# Side-chain changes in a minibinder directed at a DUF2753 domain-containing protein

The site on this DUF2753 domain-containing protein from an unclassified Pseudoalteromonas posed a problem of mixed chemistry. Its largely helical surface placed aliphatic and aromatic side chains among histidines, amides and charged groups, so a binder had to cover nonpolar surface without leaving polar groups unpaired. All structures and binding effects described here were inferred by computation, and none was observed experimentally.

Target sequence: MISSQKQTHPDLLYLEHALSPWQSNIMQGNYAFEQGALLEARDKYLLAKTLADHLLEQFLYAQINNNVIHAIEHCIPALVVASHNLADTYIAMQQPENACKWLCEVHLTLSSLIKHPHYDIQKVSKHHYIKTSSELVSFARRYPSFPELIEQVNFCLSSNTPSNKQLH

Starting binder, 78 residues: MARRRRRRMDADDQELLRRIIRSLRELIRNLDSPEARESVRSFLERLEEAERNGTFDPEEIVRIVFGNNSDLLLYKRR

Each step mutated the working design, the best binder so far, and was judged against it.

## Helix 3 and the peripheral positions

Step 1, I64L, was predicted to be an improvement. In binder helix 3, I64 had only grazed target S20 and P21, whereas L64 formed a main-chain hydrogen bond with S20. Leucine lacks isoleucine's β-branch and may have let the backbone settle closer. Binder E59 and R78 also reached target H70 and D88, respectively, although binder S39 lost its hydrogen bond to target N25. I64L entered the working design.

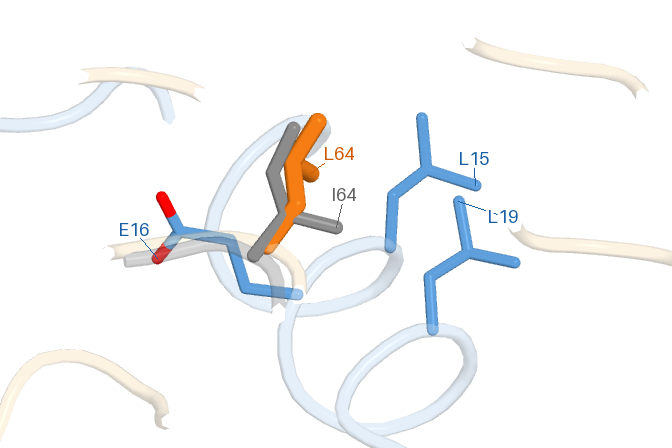
I64L near target L15, E16 and L19, with the old side chain gray, the new one orange and target residues blue. Each close-up shows one of several predicted models, with close polar atoms joined by dashes; the text follows the consensus of the predictions, so the two can differ.

In step 2, after R5N and N53E, predicted affinity was maintained. Neither position, in the binder's N-terminal loop and helix 2 respectively, had a lasting target contact before or after, which probably explained the tolerance of altered charge. Neither mutation was kept.

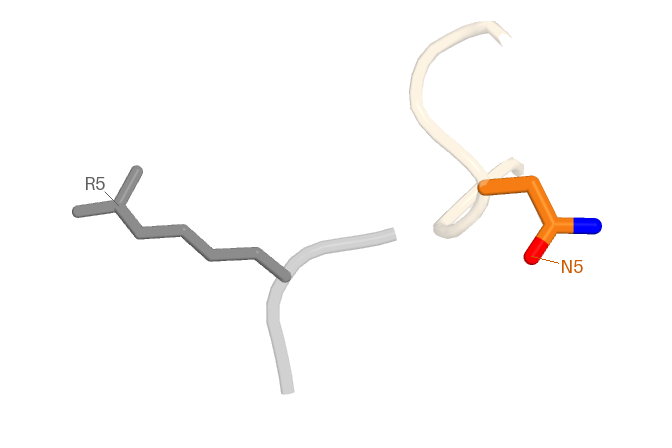
R5N, with the old binder overlaid on the new pose and no target residue near enough to draw.

In step 3, F66E with L73I appeared in the model to leave the binder far worse at binding. F66, in helix 3, had nestled among target W22, L55, H74, C75 and A78. Glutamate retained only H74 of these and added a backbone hydrogen bond to target Q23, and the pose shifted. In helix 4, L73 had scarcely met the target and I73 made no stable contact. Placing a carboxylate in a mostly nonpolar pocket was the likelier cause, although it was not tested alone. Both mutations were discarded.

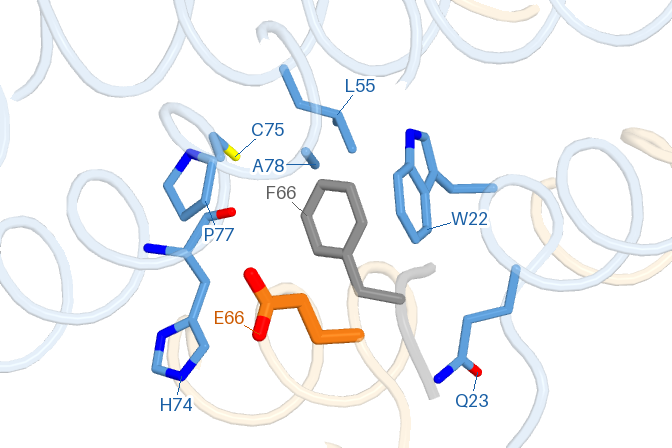
F66E among target W22, Q23, L55, H74, C75, P77 and A78.

## Helix 4 and the C-terminal loop

The K76F variant of step 4 was predicted to bind more weakly than the working design. This lysine in the binder's C-terminal loop had formed a salt bridge with target E135, whereas phenylalanine rested against target V81. The nonpolar contact apparently did not repay the lost ion pair, and K76 was retained.

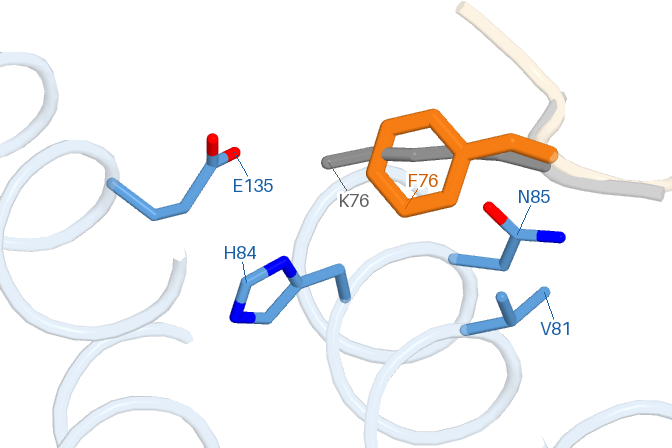
K76F beside target V81, H84, N85 and E135.

After L72V in step 5, the binder was expected to show parity with the working design. In helix 4, L72 had touched target W22, H74, P77 and A78, and valine exchanged H74 for V81. The patch seemed to accept the smaller side chain without benefit, so leucine stayed.

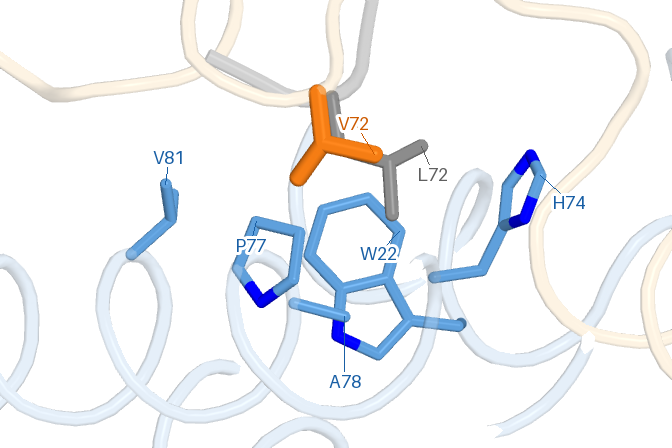
L72V against target W22, H74, P77, A78 and V81.

In step 6, the computed outcome of L16F with Y75E was a large loss. In binder helix 1, L16 had lain against target Q58, F59 and A62, while phenylalanine reached F59, N67, V68 and A71. Binder Y75 had covered target W22, Q23, I26 and M27, with hydrogen bonds to Q23, N30 and N85, and glutamate preserved none of this. Either the bulkier helix residue or the new negative charge in the loop could have been responsible. Both were dropped.

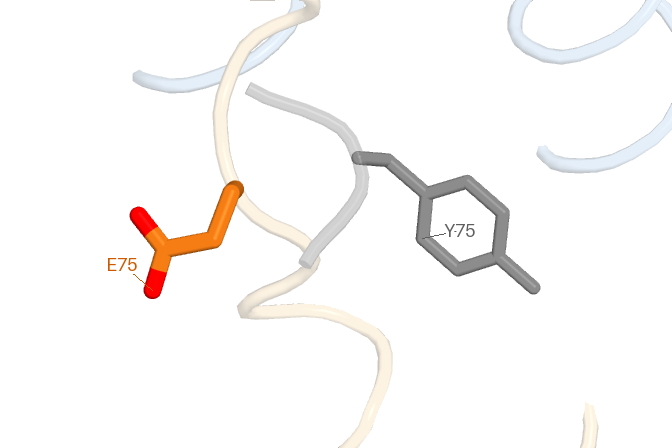
Y75E, with the old binder overlaid on the new pose and no target residue near enough to draw.

Step 7, L72D, was likely a wash according to the prediction. Aspartate gave up all of the leucine's contacts, and binder Y75 lost its hold on target Q23 and I26. The contacts did not explain this tolerance, although the result suggested that L72 contributed little in this design. The mutation was not adopted.

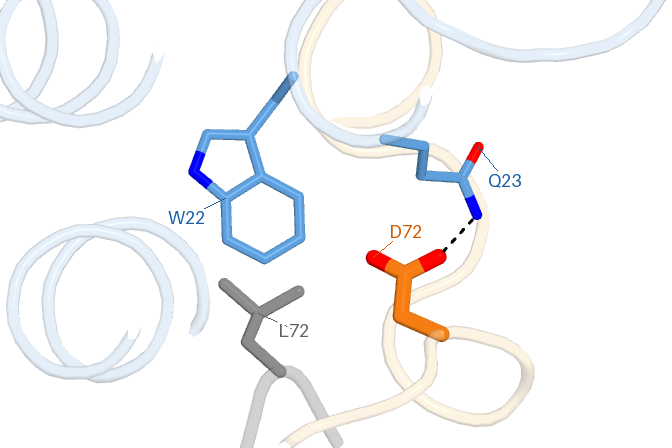
L72D near target W22 and Q23, with the old binder overlaid on the new pose.

## Helix 2 and the two ends of the binder

In step 8, after R5N and S39Q, computed affinity held steady. Binder position 5 again stayed clear of the target. In helix 2, S39 had only brushed target P21, N25 and L47, while the longer glutamine leaned on P21 and hydrogen-bonded to N25. An exposed hydrogen bond largely replaces one made with water, which may explain the lack of gain. Neither mutation was kept.

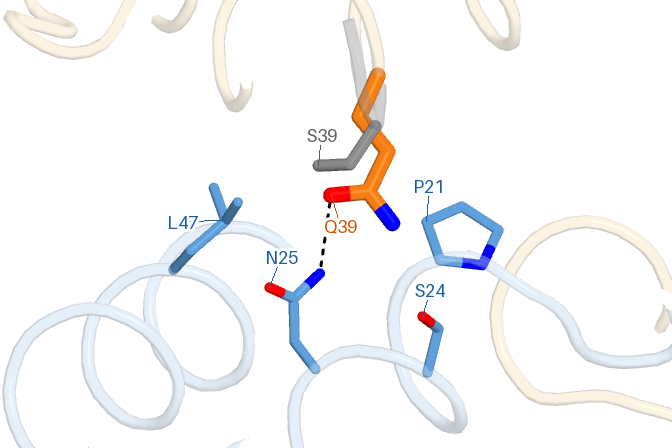
S39Q beside target P21, S24, N25 and L47.

In step 9, R3K appeared to leave the modelled binder no better or worse at binding. The exchange preserved positive charge in the N-terminal loop, where neither residue engaged the target consistently. The working design was unchanged.

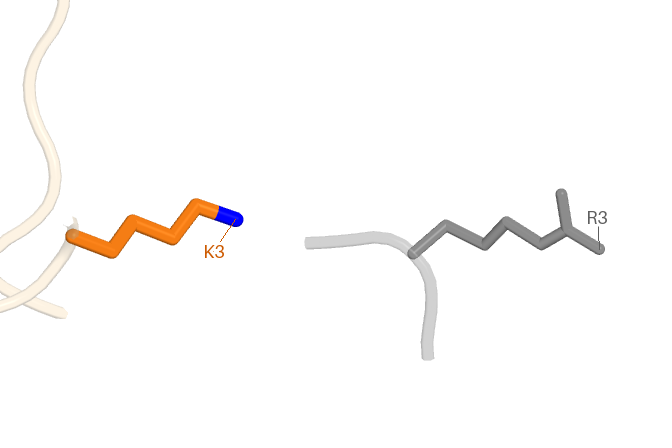
R3K, with the old binder overlaid on the new pose and no target residue near enough to draw.

The R46Y variant of step 10 was predicted to be a stronger binder. The local contacts did not explain this, since R46 in helix 2 had touched target L19 and tyrosine had no regular partner. Elsewhere, binder S39 regained its hydrogen bond to target N25, binder V65 added a main-chain bond to target Q23, and binder L73 met target K131, while binder F66 left target L55. The benefit may therefore have been indirect. R46Y was carried forward.

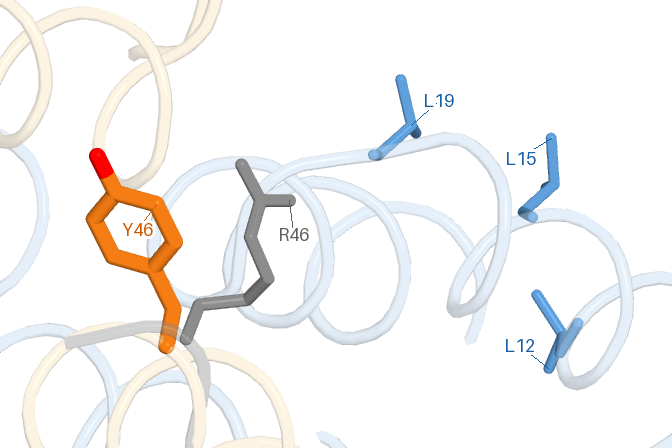
R46Y near target L12, L15 and L19.

After S42A with Y75H in step 11, the binder was expected to gain affinity. In helix 2, S42 had lacked a partner, whereas alanine, which favors helices, made a small nonpolar contact with target A18. Binder Y46 also settled against target L19. Histidine surrendered the tyrosine's network and merely skimmed target V81, but binder L72 now covered target W22, Q23, I26 and M27. Tyrosine was thus dispensable in this combination, perhaps because the binder's tail rearranged. Neither mutation could be credited alone, and both entered the working design.

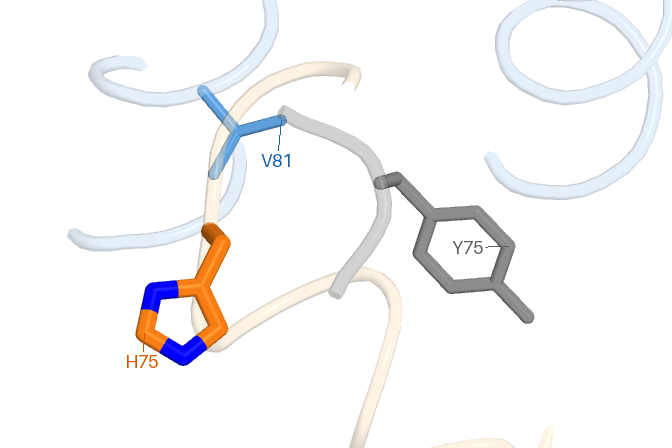
Y75H near target V81, with the old binder overlaid on the new pose.

## The surface around target W22 and H74

In step 12, the modelled outcome of A36Q with D71P was a loss. Glutamine in helix 2 firmed up alanine's marginal contact with target L47. In helix 4, D71 had made no persistent contact and proline only grazed target H74 and P77, but neighboring binder L72 left target W22, Q23 and M27. Proline restricts the backbone and may have displaced this helix, although its effect was not isolated. Both mutations were rejected.

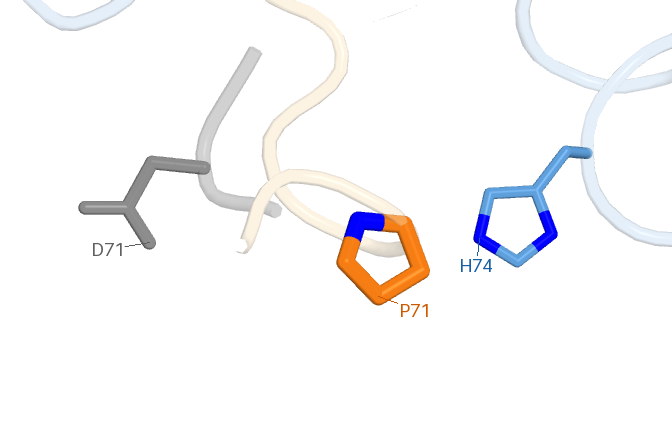
D71P near target H74, with the old binder overlaid on the new pose.

Step 13, V65A, was predicted to make little difference. Valine in helix 3 had contacted target P21, L51 and L55 and formed main-chain hydrogen bonds with target W22 and Q23. Alanine kept only the W22 bond, while binder F66 regained target L55 and binder P58 reached target F59. These adjustments may have offset the lost bulk. V65 was retained.

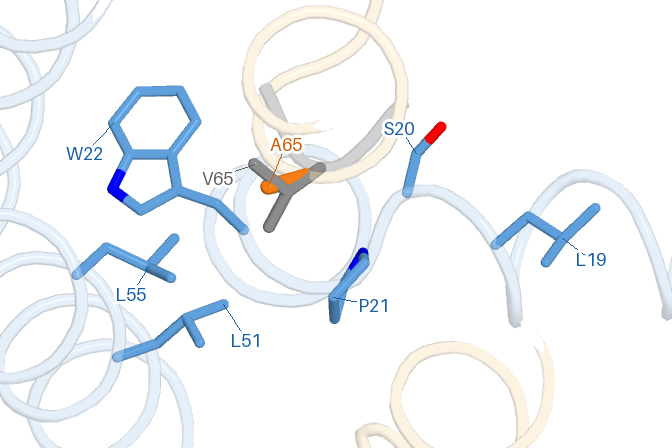
V65A among target L19, S20, P21, W22, L51 and L55.

In step 14, after D71P and K76F, predicted affinity decreased. Proline again made only glancing contact with target H74. Binder K76, by then paired with both target D88 and E135, gave way to a phenylalanine that occupied target W22, Q23, I26 and M27, largely at the expense of binder L72. Loss of the ion pairs plausibly contributed, consistent with step 4, although the proline may have shared the cost. Neither mutation was kept.

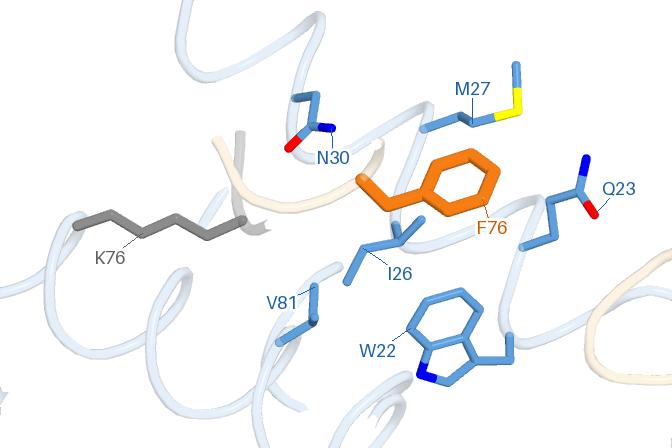
K76F beside target W22, Q23, I26, M27, N30 and V81, with the old binder overlaid on the new pose.

In step 15, V62L with L72D appeared in the model to leave the binder worse at binding. In helix 3, leucine added target H70 to valine's contacts with A71 and H74, but binder V65 lost target P21 and L51. Aspartate abandoned the W22, Q23, I26 and M27 surface. L72D had been neutral in step 7, so either the larger residue at 62 was unfavorable or L72 mattered more once it covered the patch vacated by Y75. Both mutations were discarded.

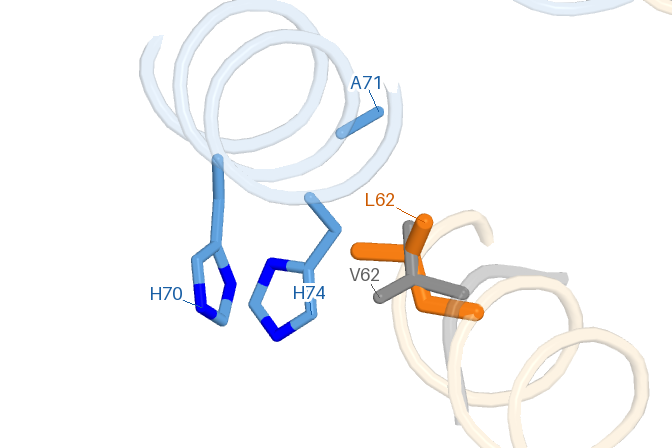
V62L against target H70, A71 and H74.

## The assembled interface

The best design combined S42A, R46Y, I64L and Y75H. It was predicted to bind far better than the starting binder, and its interface was modelled with confidence.

Final binder: MARRRRRRMDADDQELLRRIIRSLRELIRNLDSPEARESVRAFLEYLEEAERNGTFDPEEIVRLVFGNNSDLLLHKRR

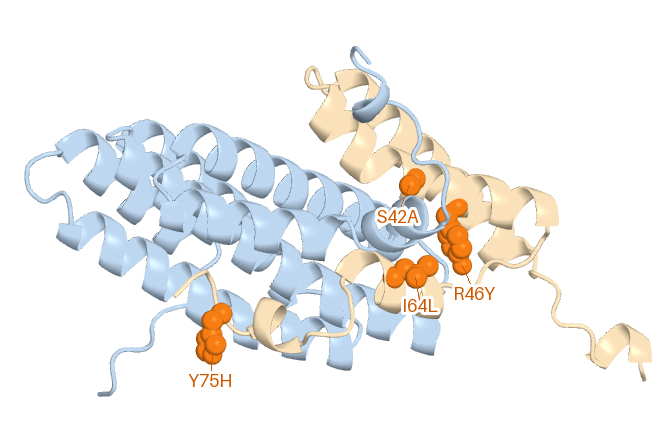
The final complex, with the target pale blue, the binder pale orange and side chains that differ from the start shown as orange spheres.

The predictions favored a nonpolar center with polar contacts around it. Binder F66 filled the pocket of target W22, H74, C75 and A78, flanked by V62, V65, L72 and L73. L64 and V65 supplied backbone hydrogen bonds to target S20, W22 and Q23, and position 65 tolerated alanine. Binder L16, I20 and L27 lined the target face carrying T50, L51, H54, Q58 and F59, although none was varied alone. Along helix 2, the favored design set the small A42 against target A18 and the aromatic Y46 against target L19. In the tail, the predictions favored a positive side chain at 76, facing target D88 and E135, and accommodated histidine at 75.

Phenylalanine at 76 was the clearest mutation to avoid. Glutamate at 66 or 75, phenylalanine at 16, proline at 71, and V62L with L72D were also disfavored, but only in paired mutations that left individual costs uncertain. Substitutions at the noncontacting positions 3, 5 and 53 offered no predicted benefit.